# Minibinder mutations against a Streptomyces DUF4913 protein

The target is a DUF4913 domain-containing protein from Streptomyces.

Target sequence: MHAATDEEAVRDEETRASLIFPSVEEFVTEYLSAVVHRRTDDGSHVWCPDWWAHAEAVARLTALWRAFEYLSSDPALGMSNWWLHHADPHLAVLLDPHGPFHACGPHHGHQERPPALPVTSAPPGHFDHPAFSLADEDPFRDLPLDLPTS

Starting minibinder: MSNEERLRALVEEFARRVAEHGFEKTKEYIEEKVEELTLEEMFMVMAKTRNRLREMVESGEYEKYGVSREEMYKIIRAVGKLFVRQMIARIQRQ

Co-folded model of the target and the binder:
Amino acid sequence: MHAATDEEAVRDEETRASLIFPSVEEFVTEYLSAVVHRRTDDGSHVWCPDWWAHAEAVARLTALWRAFEYLSSDPALGMSNWWLHHADPHLAVLLDPHGPFHACGPHHGHQERPPALPVTSAPPGHFDHPAFSLADEDPFRDLPLDLPTS
Amino acid sequence: MSNEERLRALVEEFARRVAEHGFEKTKEYIEEKVEELTLEEMFMVMAKTRNRLREMVESGEYEKYGVSREEMYKIIRAVGKLFVRQMIARIQRQ
């Protein structure tokens, strides 16, 4: 248990040390900004210079960065896969004039966030089925079941 | 030599040089050879070189060069960063 966890920690540290961009911030500022050029002055696209202040943008760009690092190991299809299946869909959402940056602009900067999606609590037990929860407790774990051992 | 054979030879030579001599002593050689490549070839060679270096780590082959595992992973990063910077520079020249 601890020995396997220690080996996982060492492998994780080594993997992180080999990343082209060790952080989402470096990925966005050194790569994405350099290769993605869009019109943001005519209403067709929107971008916020303080992208890091938008929770959805951070989540999407982090996922995009992790996909970039993973796909950089695929010499045949990595570049195409990354653009078609990861970059294009995320950028379409982020640059949409009605998307997460809708109130912002490259000139006037970051503006107030739109309100969070409202949520209410589900009734207790509503999501207990294993299709909806992978909690570490199995409700059948302690069920006394005498199965044949032959 | 076919183009595929040329690219394979570059991958092996890049991997050997960075493991044997380190990234800094190999950097200019990579930069020179990369100028002969297309953007597609640059990405392919980057991916293959980094994969070859990972294979050296997994197999223990890197040990014959006197390089630590930690240094190998730093080299893998540095190679990737160099290639990406070269690809960006090529794109921006268009």
């Amino acid at each position: 248990m601890h020995a396997a966890t220690d080996e996982e920690a060492v492998r994780d540290e080594e993997t992180r040390a080999s990343l082209i961009f060790p952080s989402v911030e470096e990925f966005v500022t050194e790569y994405l900004s350099a290769v993605v050029h869009r019109r943001t002055d005519d209403g067709s696209h929107v971008w916020c210079p303080d992208w890091w202040a938008h929770a959805e943008a951070v989540a999407r760009l982090t996922a995009l960065w992790r996909a970039f690092e993973y796909l950089s190991s695929d010499p045949a299809l990595g570049m195409s896969n990354w653009w078609l299946h990861h970059a294009d869909p995320h950028l379409a959402v982020l640059l949409d004039p009605h998307g997460p940056f809708h109130a912002c602009g490259p000139h006037h900067g970051h503006q107030e966030r739109p309100p969070a999606l409202p949520v209410t609590s589900a009734p207790p037990g509503h999501f207990d089925h294993p299709a909806f929860s992978l909690a570490d407790e199995d409700p059948f774990r302690d069920l006394p079941l005498d199965l044949p051992t032959s | 030599m076919s183009n595929e054979e040329r690219l394979r030879a570059l991958v092996e030579e890049f991997a050997r040089r960075v493991a044997e001599h380190g990234f800094e002593k190999t950097k200019e050689y990579i930069e020179e050879k990369v100028e002969e490549l297309t953007l597609e070839e640059m990405f392919m060679v980057m991916a293959k070189t980094r994969n070859r270096l990972r294979e050296m780590v997994e197999s223990g082959e890197y040990e014959k060069y006197g390089v630590s595992r930690e240094e190998m992973y730093k080299i893998i990063r540095a190679v990737g960063k160099l290639f990406v910077r070269q690809m960006i520079a090529r794109i921006q020249r268009q």

All structures and binding effects described here are computed, and none has been measured.

## 1. Y73F

On this prediction, Y73F in the binder's helix 5 would make binding stronger. The tyrosine lies against target E14 and S18, whereas phenylalanine keeps only the E14 contact. Shedding a hydroxyl with no hydrogen bond to the target may make the ring easier to bury, although the contacts alone do not explain the gain. This variant becomes the template, the design on which further mutations are made.

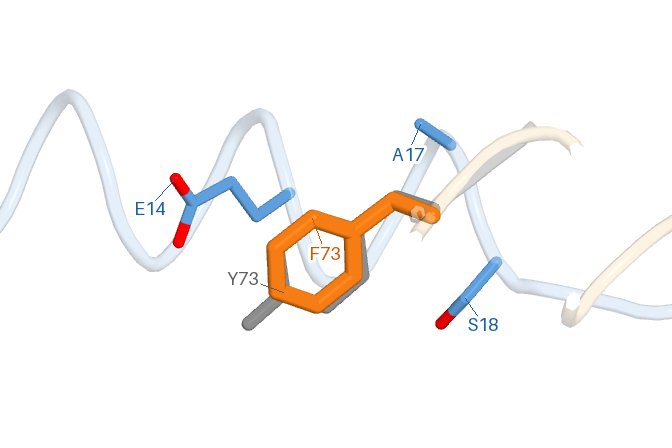
Y73F beside target E14, A17 and S18, with the old side chain gray, the new one orange and target residues blue. Each close-up shows one of several predicted models, with close polar atoms joined by dashes; the discussion ignores those that don't recur across predictions.

## 2. E40H, R54I, R69K, R77N

This variant's engagement with the target likely fades sharply, and it cannot be placed reliably. In the template's helix 3, E40 has no lasting target contact and R54 only grazes target S73. In helix 5, R69 forms a salt bridge with target E14, and R77 hydrogen-bonds to the target backbone at R16, A17 and L19. Asparagine is probably too short to reproduce those bonds, but any of the mutations could contribute.

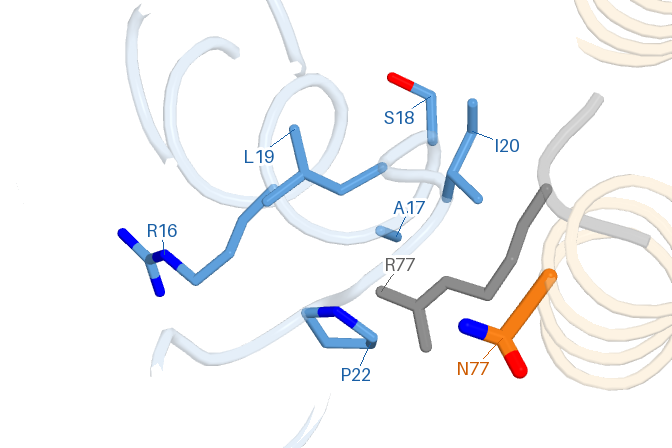
R77N with target R16, A17, S18, L19, I20 and P22.

## 3. I76V

For I76V, predicted binding is far lower than the template's, and the bound position becomes uncertain. I76, in helix 5, rests against target S18. Valine is just one carbon smaller, which suggests a close fit is needed here, though this modest contact hardly accounts for so large a loss.

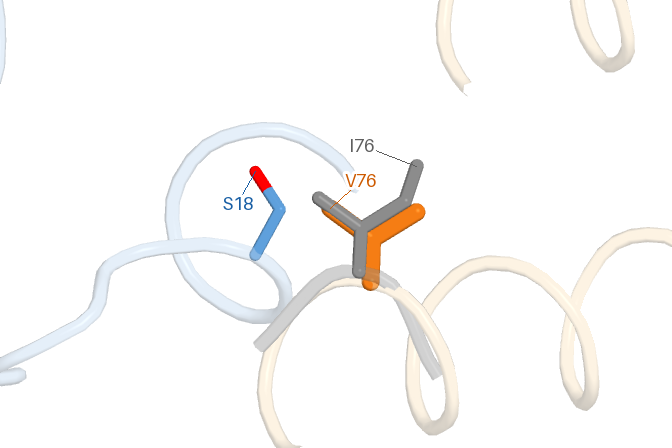
I76V near target S18, with the variant laid onto the earlier design's pose.

## 4. N51Q, I76F, I88L, I91T

Modelled binding with these mutations worsens greatly, leaving no dependable complex. Binder N51 hydrogen-bonds to the backbone of target S73, a geometry that the longer glutamine may miss. Binder I76 meets target S18, I88 covers target Y31 and A34, and I91 brushes target V35. Phenylalanine could crowd the site that valine may underfill, but its effect is not isolated.

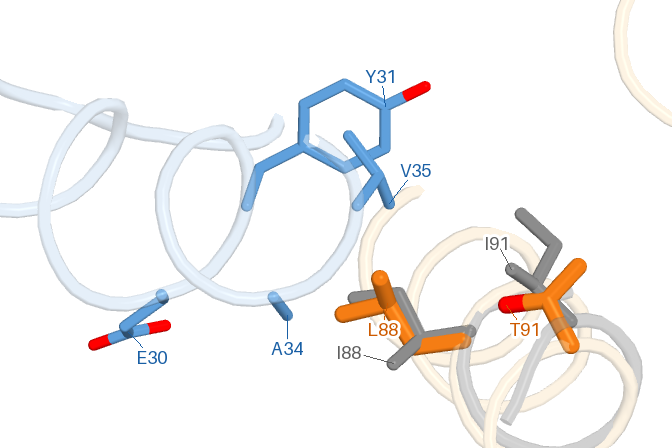
I88L and I91T near target E30, Y31, A34 and V35, with the variant laid onto the earlier design's pose.

## 5. F43A, F73V, R77D, I91E

With F43A, F73V, R77D and I91E on the binder, predicted binding is far down on the template, and no arrangement is convincing. Alanine removes the helix 3 ring that sits against target S72, G78 and M79, and valine removes the ring beside target E14. Aspartate replaces R77's hydrogen-bond donors, while glutamate adds charge where I91 skims target V35. Each is a plausible liability.

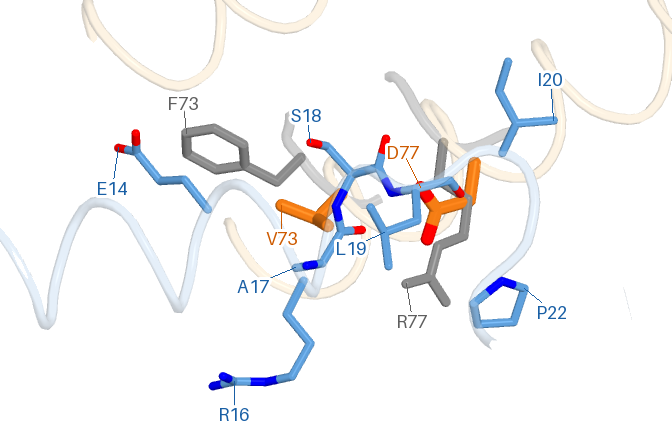
R77D and F73V with target E14, R16, A17, S18, L19, I20 and P22.

## 6. F73K, R77W, G80M

On this prediction, these mutations would make binding much weaker, with no trustworthy placement. Lysine could in principle pair with target E14, but it gives up the F73 ring. Tryptophan lacks arginine's flexible reach toward the target backbone, and methionine adds bulk where binder G80 lies just within range of target I20. Crowding and lost hydrogen bonds are both possible causes.

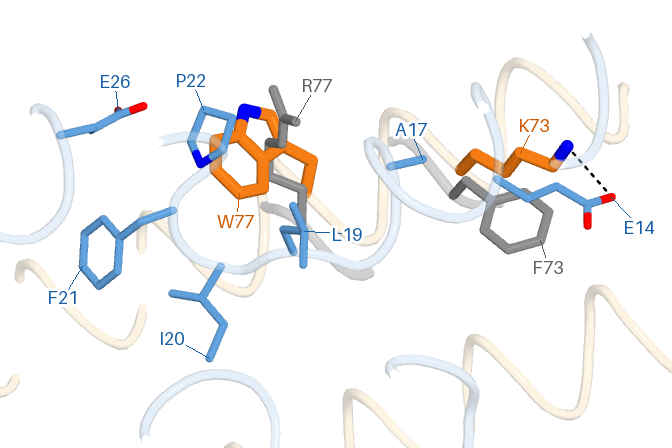
R77W and F73K with target E14, A17, L19, I20, F21, P22 and E26.

## 7. F43A, R69F, F73Q, R77K

This variant's engagement likely fades steeply, and its position on the target is unresolved. It loses the rings of F43 and F73 and the charge through which R69 pairs with target E14. Lysine preserves the charge at binder position 77 but offers fewer hydrogen-bond donors. With so much else altered, the trial cannot show whether lysine alone would suffice.

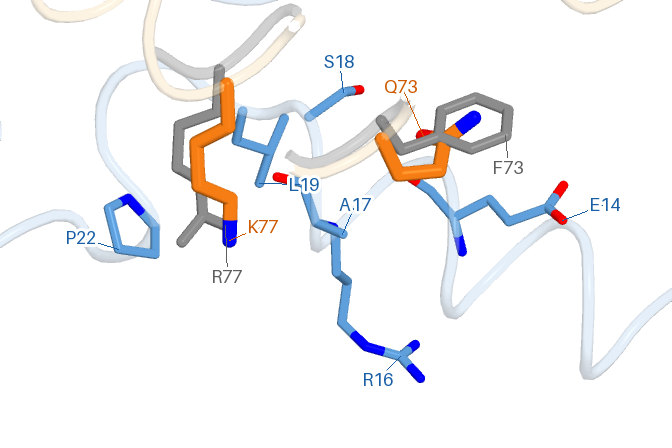
R77K and F73Q near target E14, R16, A17, S18, L19 and P22, with the variant laid onto the earlier design's pose.

## 8. R77D

For R77D alone, computed binding is far lower, and no credible complex emerges. Besides its backbone hydrogen bonds, R77 lies along target A17, S18 and P22. Backbone carbonyls suit arginine's positively charged donor group, whereas aspartate is short, negative and unable to donate. This mismatch probably explains the loss and could have been enough to account for trial 5.

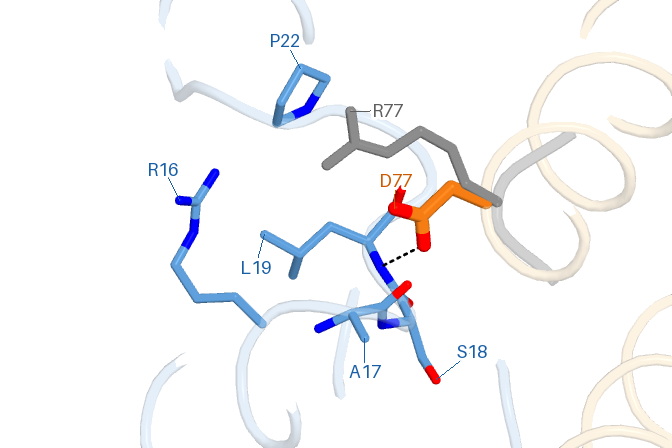
R77D with target R16, A17, S18, L19 and P22.

## 9. R54T, I76T, R77Y, K81E

Predicted binding with this set worsens severely, and the docking is uncertain. Binder K81 lies over target I20 and F21 and forms a salt bridge with target E30, so glutamate there would be expected to repel its former partner. The set also alters positions 76 and 77, both sensitive in single mutations, and shortens the peripheral R54. The template stays.

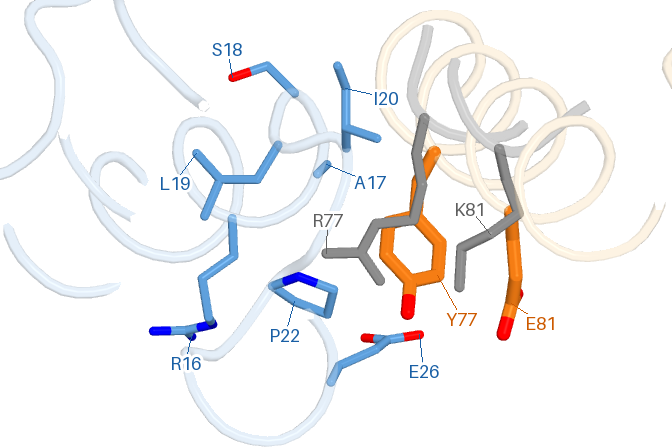
R77Y and K81E with target R16, A17, S18, L19, I20, P22 and E26.

## 10. M44L, R50K, K81V, I88L

These mutations on the binder put predicted binding far below the template's, without a reliable placement. Valine cannot continue K81's salt bridge, and lysine may not reproduce R50's hydrogen bond to the backbone of target S18. The leucines remain hydrophobic but change the shapes that M44 presents to target P75 and I88 to target Y31 and A34. Their separate effects are unknown.

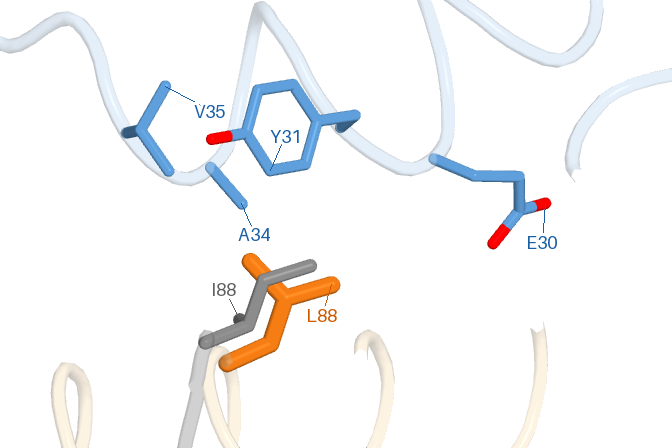
I88L with target E30, Y31, A34 and V35.

## 11. K48Y, R54F, I88M

On this prediction, K48Y, R54F and I88M would make binding much weaker. Binder Y48 retains the lysine's contact with target P75, and F54 settles against target S18 instead of grazing target S73. Binder M88 keeps target Y31 but loses A34. Branched isoleucine may fit that hydrophobic patch better, and removing positive charges may hurt against an acidic target, but neither explanation is tested alone.

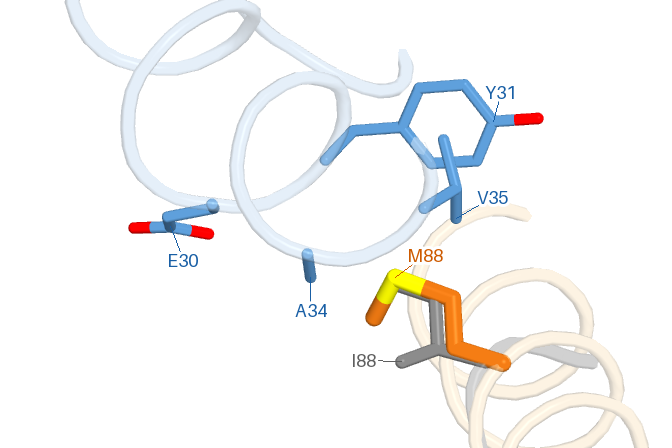
I88M with target E30, Y31, A34 and V35.

## 12. F43I, M44T, F73V, K81Y

This variant's engagement likely fades drastically, and its binding mode is left in doubt. Smaller side chains replace binder F43 beside target M79, M44 beside target P75 and F73 beside target E14. Tyrosine also removes the charge that K81 offers target E30. Reduced surface coverage and the missing salt bridge may both matter.

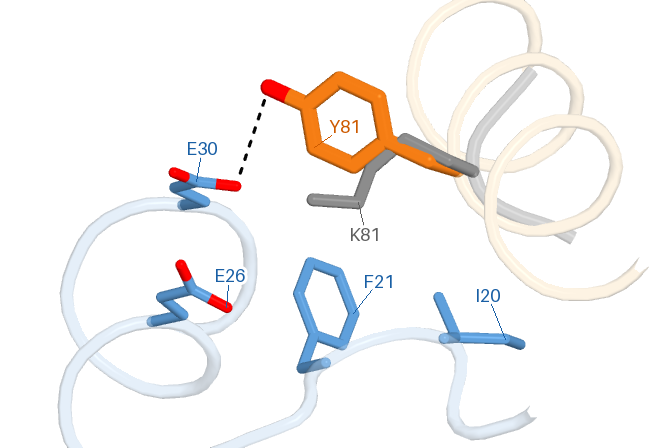
K81Y with target I20, F21, E26 and E30.

## 13. E40D

For E40D, predicted binding is lower than the template's. This helix 3 mutation keeps the charge, and neither side chain touches the target consistently, so the contacts do not explain the decline. Aspartate's weaker preference for helices is one possibility.

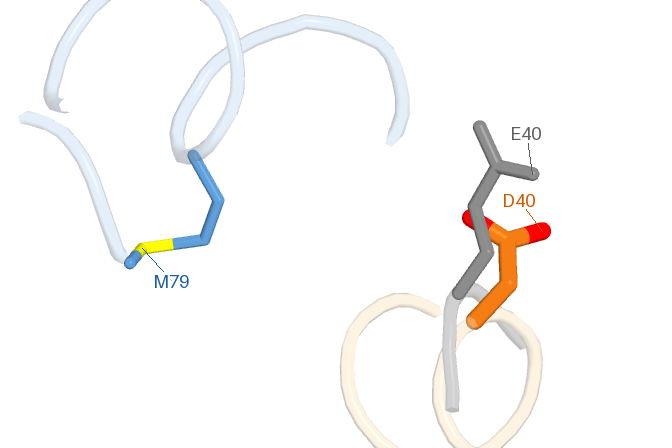
E40D near target M79.

## 14. M87Q

Computed binding with M87Q worsens. Neither residue at this helix 5 position maintains contact with the target. The more polar glutamine may disturb the binder's own packing, but the interface offers no direct explanation. The template still carries only Y73F.

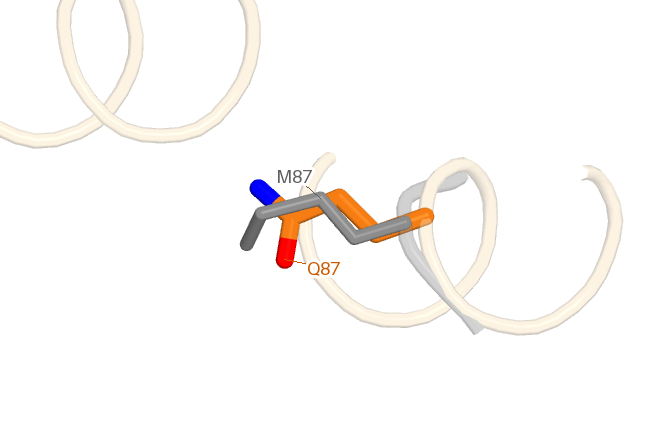
M87Q, with no target residue close enough to be drawn.

## 15. F43W, A47S, K81R

With F43W, A47S and K81R on the binder, predicted binding is up on the template. W43 retains target S72, G78 and M79, extends to F68 and P75, and hydrogen-bonds to the backbone of D74. The indole offers both a wider surface and a donor that phenylalanine lacks. Binder S47 stays against target S73 and P75 while adding a hydrogen bond to the backbone of S72.

Binder R81 keeps the salt bridge with target E30 and gives up the F21 contact, but gains a hydrogen bond to the backbone of I20. The unchanged binder Q92 also bonds to the backbone of target A34. No single mutation can be credited, and all three enter the template.

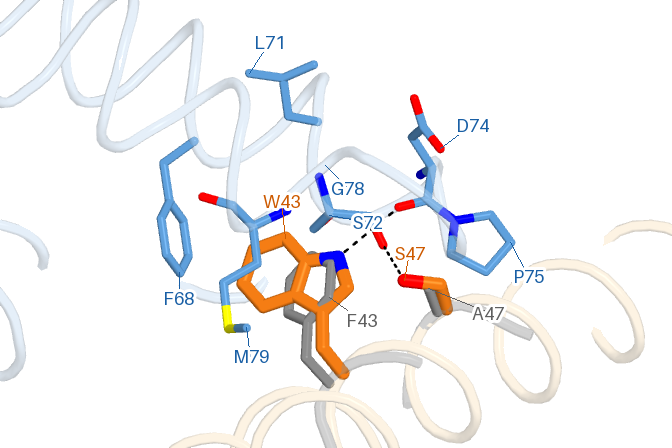
F43W and A47S with target F68, L71, S72, D74, P75, G78 and M79.

## 16. V11A, V34I, M44W, Q92N

On this prediction, these mutations would make binding stronger than the updated template's. Binder N92 keeps the hydrogen bond to the backbone of target A34 and adds one to target H37, perhaps because the shorter amide sits more suitably. Binder W44 meets target P75 as methionine did, and aromatic faces often suit proline rings.

The mutations at binder positions 11 and 34, in helices 1 and 2, make no persistent target contact. Elsewhere, binder R50 gains a hydrogen bond to target S72, while M46 loses contact with target I20. The gain belongs to the set, which is carried forward whole.

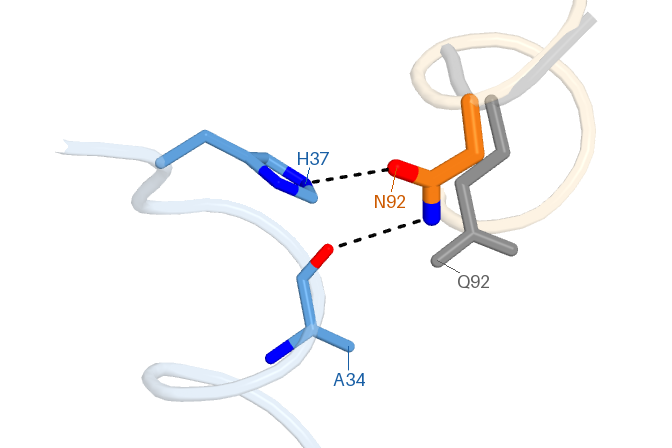
Q92N with target A34 and H37.

## The resulting design and the target's preferences

The best design overall combines trials 1, 15 and 16. It is predicted to bind far better than the starting design, with a confidently modelled interface.

Final sequence: MSNEERLRALAEEFARRVAEHGFEKTKEYIEEKIEELTLEEMWWVMSKTRNRLREMVESGEYEKYGVSREEMFKIIRAVGRLFVRQMIARINRQ

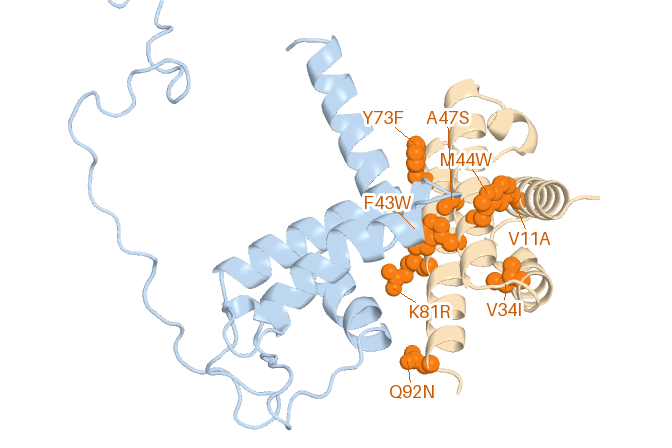
The whole final complex, with the target pale blue, the binder pale orange and side chains that differ from the start as orange spheres.

Along binder helix 3, the predictions favor large aromatics, with W43 against target F68, P75, G78 and M79, and W44 against target P75. Beside them, S47, R50 and N51 supply hydrogen bonds to the target backbone at S72, S18 and S73, respectively. These preferences rest on contacts and combined mutations.

Along helix 5, single mutations support phenylalanine over tyrosine at 73, isoleucine over valine at 76 and arginine over aspartate at 77. In the final model, R77 still lies along target A17, S18, L19 and P22, though its earlier hydrogen bonds no longer appear, so its length and shape may matter too. The favored design also has positive R69 and R81 opposite target E14 and E30, hydrophobic V84 and I88 against target Y31, and the short amide of N92 near target A34 and H37.

The predictions argue against shrinking binder positions 43 or 76, replacing R77, or removing the positive charge at 81, although the evidence for 43 and 81 comes only from combinations. They also favor keeping binder E40, which touches target M79 in the final model, and M87, since even mild mutations outside the main contacts can lower predicted binding.